Mutating a minibinder against acyl carrier protein

The binder covers a hydrophobic patch on an acyl carrier protein from Pseudomonadota. An isoleucine-rich helix forms the floor of the site, with polar and acidic residues at its ends, and alongside it the chain runs through an extended loop and on to a methionine and a tyrosine.

Target sequence: MNSASDRYLQQLSALLKDFTQDWDSATDEPITRETRLFADLSFESIDIIQLIVAIQEEVVKRNVPFDSLLMKEGRYVDDLSVGQIADHLAAQAG

Starting binder, 64 residues: RRPLEALTRLVPQPDGTVILEAYLPPAGEPPADLDNPLRWVRIMQVPADEGEAATREFFEWLRR

Backbone model:
Amino acid sequence: MNSASDRYLQQLSALLKDFTQDWDSATDEPITRETRLFADLSFESIDIIQLIVAIQEEVVKRNVPFDSLLMKEGRYVDDLSVGQIADHLAAQAG
Amino acid sequence: RRPLEALTRLVPQPDGTVILEAYLPPAGEPPADLDNPLRWVRIMQVPADEGEAATREFFEWLRR
């Protein structure tokens, strides 16, 4: 693991596999930095909120602001990649 | 797999803004443990007079 973001990516990949394991869209394909929540994992907006709670409870063990990740220029983003989430967590945790 | 019942709150800040936070109850359970900060998600921070509009936009996005 060469960076905090790489460590979070590994944790997020494991969490996402568990998070989606019972979904009709579940797949064995590896999760990478480029994996997109809506487009590749069939997330809906509510699933993103549930994922954030899981991250807070299981990965960072604290409340983390996600507004800068969810919103750009006053609008909700069209999608999020797992790499964007990992980078966000690394920036918050330092 | 998709509960549509999110609770929201507007948390006043010293600078005159509010933070919109959301809580998703576990599936099929009433809201509990509302004081647990790990269960709340910080969605956005807006001027206090924009809190109601921000809440409406969140629920609109949640249904996408």

At the outset, binder Leu4, Leu24, Val41, Phe58, Trp61 and Leu62 together cover target Ile46, Ile48, Ile49 and Ile52. The binder loop at positions 37–40 hydrogen-bonds through its backbone to target Gln56 and Asn63, then leads into the third strand, which passes target Pro65, Met71 and Tyr76.

All structures and changes in binding described here are computed, with none measured. Each trial is compared with the parent sequence, the best design so far, and its mutations are carried forward only if they improve on it.

Trial 1. Arg64→His, at the binder's C terminus, leaves computed binding about the same. Arginine makes a backbone-to-backbone hydrogen bond with target Ser45, whereas histidine only grazes that residue. Binder Leu62 comes against the serine, which may compensate.

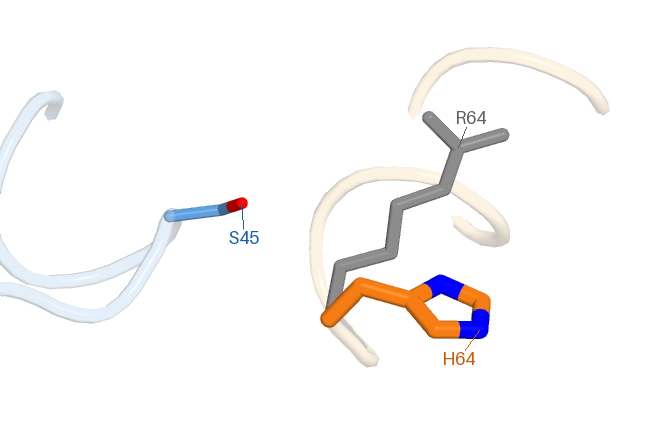
Binder Arg64→His beside target Ser45, with the old side chain in gray, the new one in orange and the target in blue. In every panel, a dashed line is a polar contact in that particular model; the text counts only contacts that most of the models share.

Trial 2. Leu24→Phe + Pro37→Ala + Arg39→Ser + Glu57→Asn is predicted to weaken binding. On the binder's second strand, Phe24 keeps target Ile46 and Ile49 but loses Gln50. In the loop, Ala37 retains the backbone bond to target Asn63, while Ser39 replaces the salt bridge to target Glu57 with a hydrogen bond. The binder's own position 57 stays peripheral. No single mutation can be blamed.

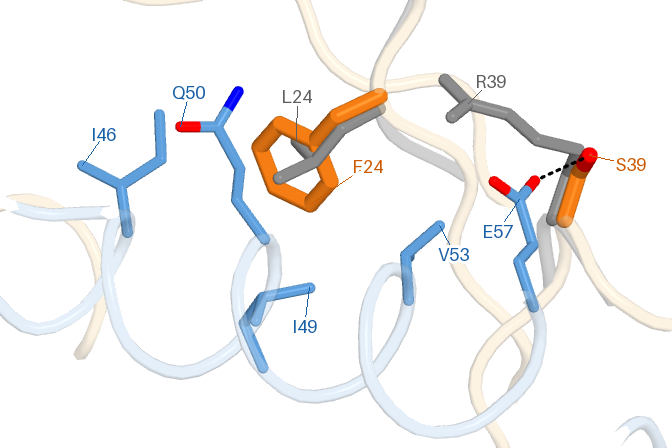
Leu24→Phe and Arg39→Ser with target Ile46, Ile49, Gln50, Val53 and Glu57.

Trial 3. Glu57→Arg, in the binder's helix, is expected neither to help nor to hurt. Both side chains just skim target Tyr76, so the reversed charge probably has little to act on.

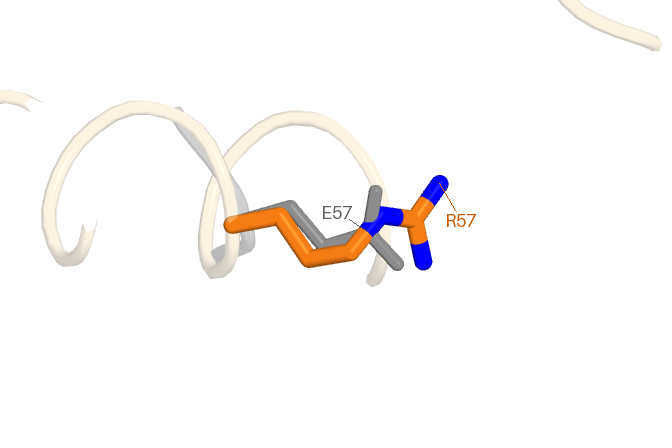
Binder Glu57→Arg, with no target residue near enough to be drawn.

Trial 4. Arg42→Phe, on the third strand, is computed to be roughly neutral. The ring stays against target Pro65 and exchanges Asn63 for Asp67, while binder Arg64 loses its backbone bond to target Ser45. A positive charge appears unnecessary at position 42.

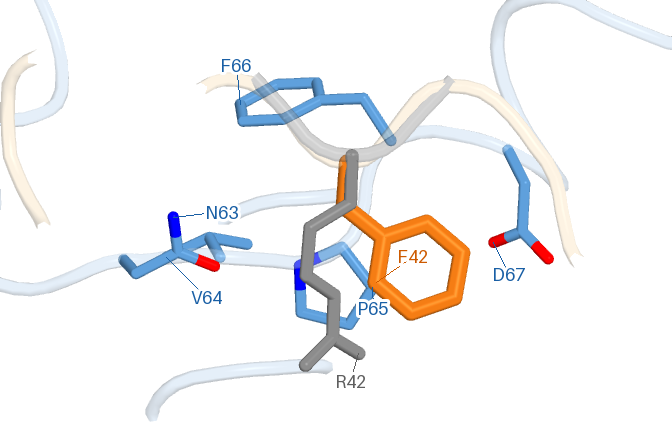
Arg42→Phe along the target segment from Asn63 to Asp67.

Trial 5. With Arg42→Lys, predicted binding is essentially unchanged. Lysine rests on target Pro65 as arginine does, and hydrogen-bonds to Asn63. Arginine, phenylalanine and lysine all offer the proline some nonpolar surface, which may be enough.

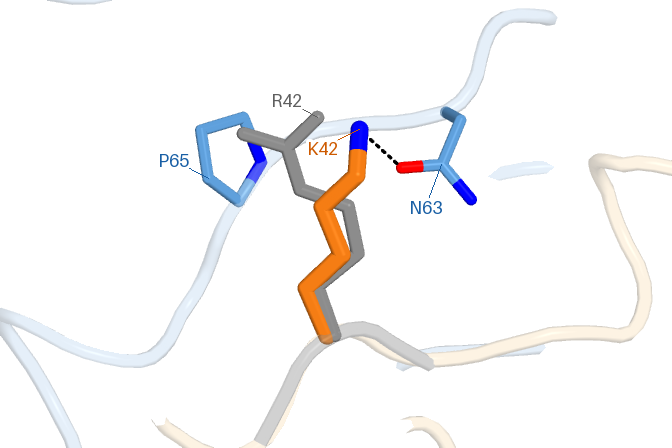
Arg42→Lys with target Asn63 and Pro65.

Trial 6. Val41→Gln makes computed binding go down sharply. Valine, on the third strand, sits against target Ile49 and Ile52; glutamine gives up those contacts and hydrogen-bonds to the backbone of target Val64. Binder Pro37 and Leu38 also lose their backbone bonds to target Asn63 and Gln56. A longer, polar side chain probably fits this hydrophobic spot badly and displaces the adjoining loop.

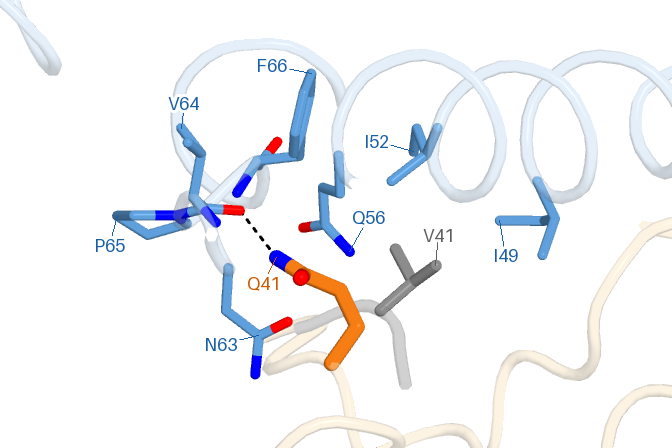
Val41→Gln among target Ile49, Ile52, Gln56, Asn63 and Val64.

Trial 7. Glu21→Lys + Tyr23→Gly + Met44→Ser + Phe59→His is predicted to bind about as well as the parent sequence. Binder positions 21, 23 and 59 have no lasting contact with the target before or after. Met44 lies against target Met71 and Tyr76, while the short serine only brushes Asp67 and Met71. Binder Phe58 picks up the tyrosine, so losses and gains may cancel.

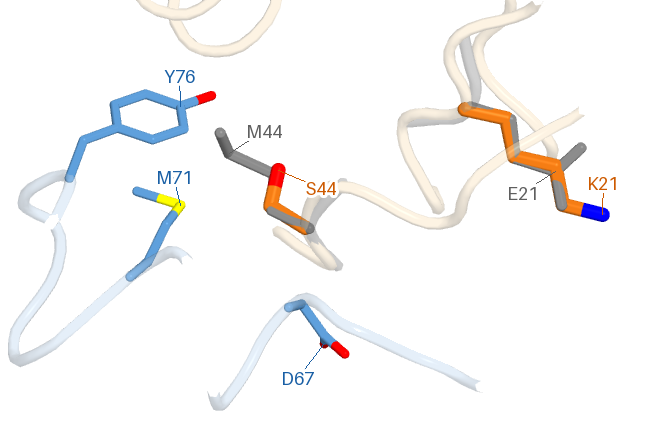
Met44→Ser and Glu21→Lys, with target Asp67, Met71 and Tyr76.

Trial 8. Ile43→Lys, on the third strand, is computed to be unfavorable. Isoleucine contacts target Tyr76, and lysine reaches Ile49 and Leu70 as well, although binder Met44 loses the tyrosine. These new neighbors are hydrophobic, and the cost of burying a charge among them likely outweighs the extra contact.

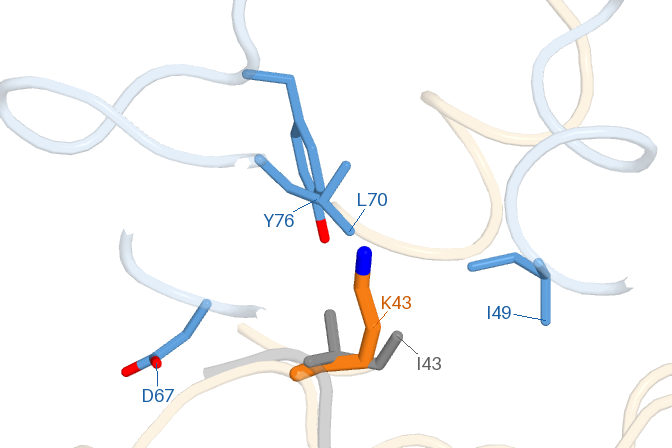
Ile43→Lys with target Ile49, Asp67, Leu70 and Tyr76.

Trial 9. Ile43→Val is predicted to strengthen binding and enters the parent sequence. Valine keeps the contact with target Tyr76, and neighboring binder Arg42 gains backbone-to-backbone hydrogen bonds with target Phe66 and Asp67. Valine is still hydrophobic and β-branched, as suits a strand, and being a carbon shorter may let the two backbones come close enough to pair.

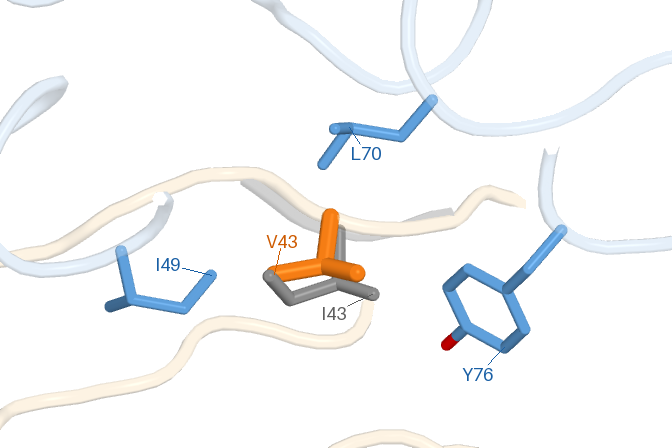
Ile43→Val with target Ile49, Leu70 and Tyr76.

Trial 10. Leu4→Phe, on the first strand, makes no appreciable difference to computed binding. Leucine touches target Ile46, while phenylalanine finds no consistent partner. The contact seems dispensable, perhaps because binder Leu24 and Leu62 also cover that isoleucine.

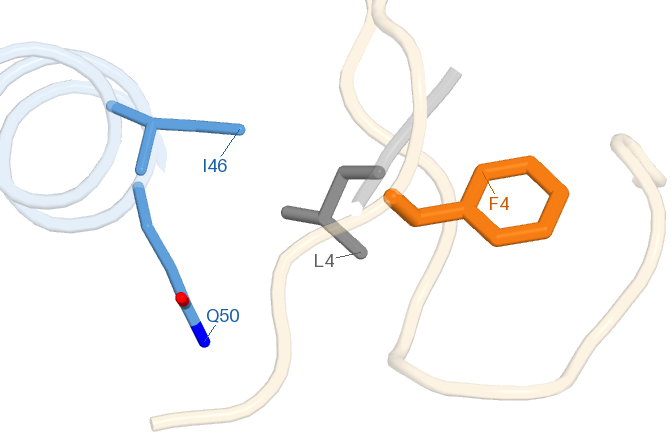
Leu4→Phe with target Ile46 and Gln50.

Trial 11. Trp40→Tyr, in the binder loop, is expected to hurt binding. Either residue hydrogen-bonds through its backbone to target Gln56 and Asn63, so the contacts do not explain the result.

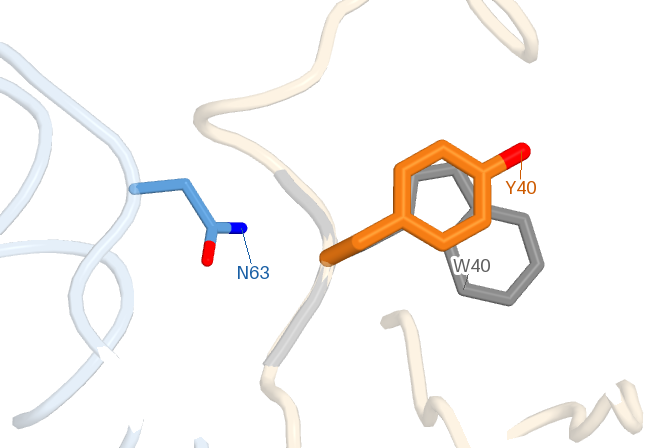
Trp40→Tyr beside target Asn63.

Trial 12. After Leu38→Ile, computed binding holds steady. This loop residue keeps its backbone bond to target Gln56 and still lies against target Gln56, Glu57, Lys61 and Arg62. The site apparently accepts either branching pattern.

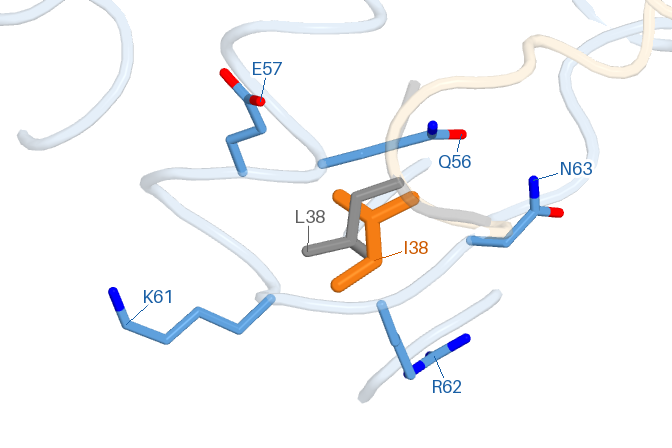
Leu38→Ile with target Gln56, Glu57, Lys61 and Arg62.

Trial 13. Met44→Asp, on the third strand, is computed to be favorable and is carried forward. Aspartate keeps target Met71 but releases Tyr76. Binder Val43 shifts from that tyrosine to target Leu70, while binder Glu57 and Phe58 settle against the tyrosine. Since no salt bridge appears, the gain may come from this repacking more than from the charge.

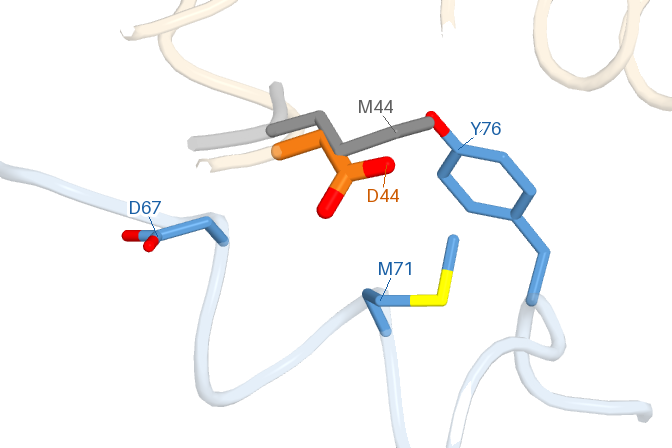
Met44→Asp with target Asp67, Met71 and Tyr76.

Trial 14. Pro37→Tyr + Asp44→Ile + Leu62→Phe + Arg64→Lys is predicted to bind far worse. Binder positions 37 and 38 lose their backbone bonds to target Asn63 and Gln56, and position 62 keeps target Ile46 but loses Ser45. New contacts, including binder Ile44 against target Asp67 and a salt bridge from binder Lys64 to target Asp78, do not compensate. The loosened loop recalls trial 6 and is a plausible cause, though no mutation is isolated.

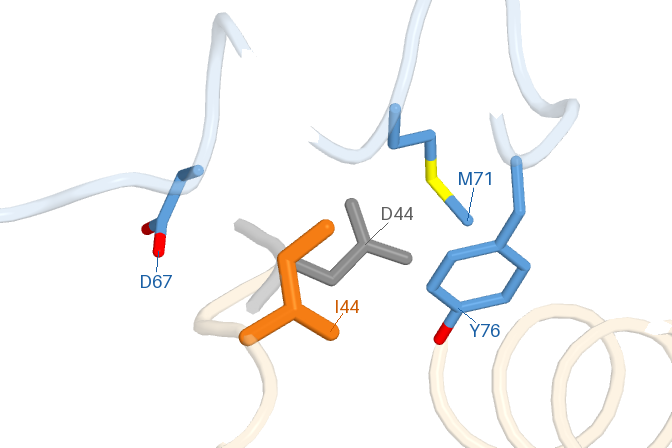
Asp44→Ile with target Asp67, Met71 and Tyr76.

Trial 15. With Leu4→Val + Pro25→Tyr + Glu57→Arg + Phe59→His, computed binding goes up, and all four join the parent sequence. Binder Val4 keeps target Ile46, and positions 25 and 59 remain without steady contacts. Binder Arg57 only skims target Met71, Gly74 and Tyr76, where glutamate rests against the tyrosine, and binder Arg39 loses its salt bridge to target Glu57. These contacts do not account for the gain, which belongs to the set as a whole.

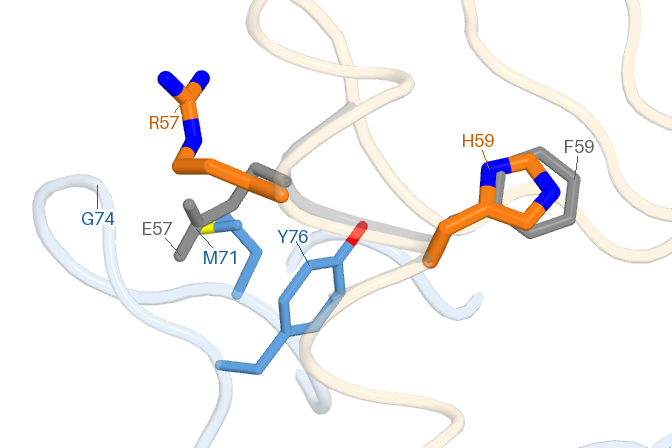
Binder Glu57→Arg and Phe59→His, with target Met71, Gly74 and Tyr76.

Trial 16. Arg39→Lys is expected to have little effect on binding. In the loop, arginine leans on target Val53, whereas lysine forms a salt bridge with target Glu57. An ion pair exposed to water often contributes little, which may be why the exchange comes out even.

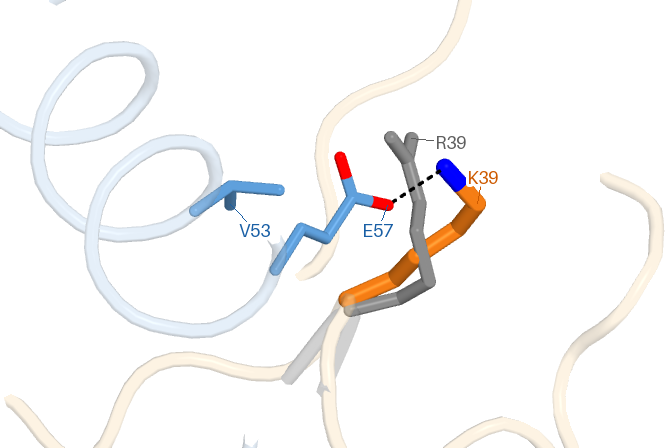
Arg39→Lys with target Val53 and Glu57.

Trial 17. Phe58→Ser, in the helix, leaves predicted binding about where it is. Serine keeps target Tyr76 but loses Ile49, and binder Val43 loses a backbone bond to the tyrosine. Binder Leu62 moves from target Ile46 to Ile49, and binder Trp61 reaches target Leu70, so the neighbors may be covering for the missing ring.

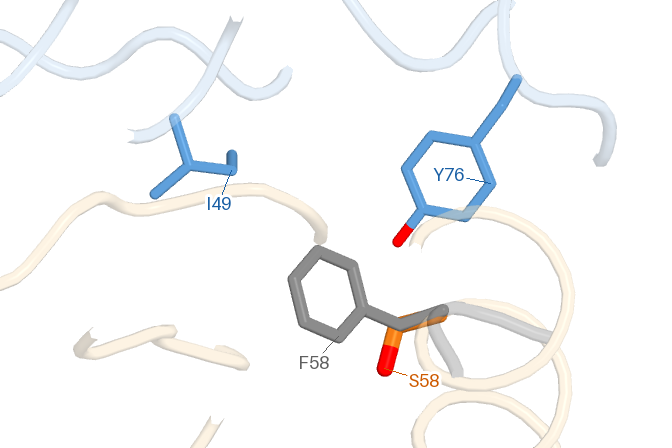
Phe58→Ser with target Ile49 and Tyr76.

Trial 18. Glu21→Tyr + Val43→Ile + Asp44→Arg + Arg57→Glu is predicted to weaken binding. Binder Tyr21 and Glu57 make only glancing contacts, and Arg44 keeps target Met71. Binder Ile43 lies against target Tyr76 but lacks valine's backbone bond to it and its contact with Leu70. Binder Arg42 also loses its backbone pairing with target Phe66 and Asp67. That mirrors trial 9 and casts suspicion on the isoleucine, although the other mutations may contribute.

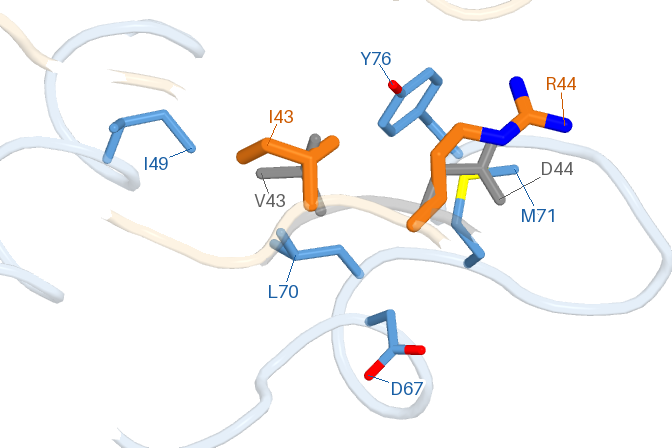
Val43→Ile and Asp44→Arg with target Ile49, Asp67, Leu70, Met71 and Tyr76.

The best design is the parent sequence established in trial 15, which carries Leu4→Val + Pro25→Tyr + Ile43→Val + Met44→Asp + Glu57→Arg + Phe59→His. It is predicted to bind far better than the starting binder, and its interface is modelled with confidence.

Final sequence: RRPVEALTRLVPQPDGTVILEAYLYPAGEPPADLDNPLRWVRVDQVPADEGEAATRRFHEWLRR

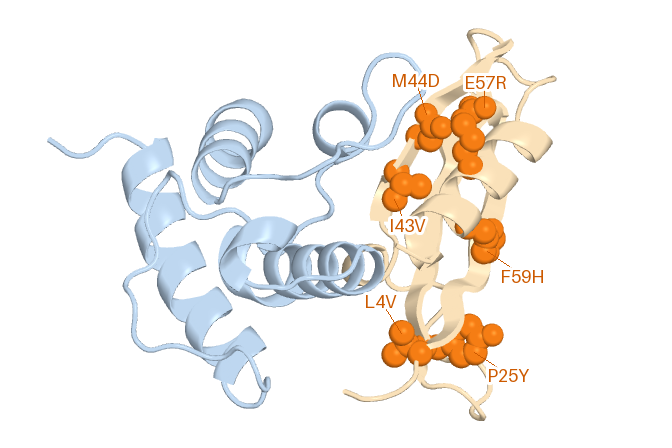
The whole final complex, with the target in pale blue, the binder in pale orange and the side chains that differ from the start as orange spheres.

For this target, the predictions favor a hydrophobic cover over the isoleucine-rich helix, supplied by binder Val4, Leu24, Val41, Phe58, Trp61 and Leu62, with backbone hydrogen bonds along its edges. Those bonds run from binder Pro37, Leu38 and Trp40 to target Gln56 and Asn63, from binder Arg42 to target Phe66 and Asp67, from binder Val43 to target Tyr76, and from binder Trp61 and Arg64 to target Ser45. Binder Arg1 adds salt bridges to target Glu44 and Asp47, although its importance, like that of Trp61, is untested.

On the binder, the favored side chains are compact, hydrophobic valines at 41 and 43, tryptophan over tyrosine at 40, and aspartate over methionine at 44. Positions 4, 38, 39, 42, 57, 58 and 64 tolerate the single mutations tried. The predictions argue against a longer polar residue at 41, a charge or extra bulk at 43, and changes that pull the 37–40 loop away from target Gln56 and Asn63, a feature shared by the largest computed losses in binding.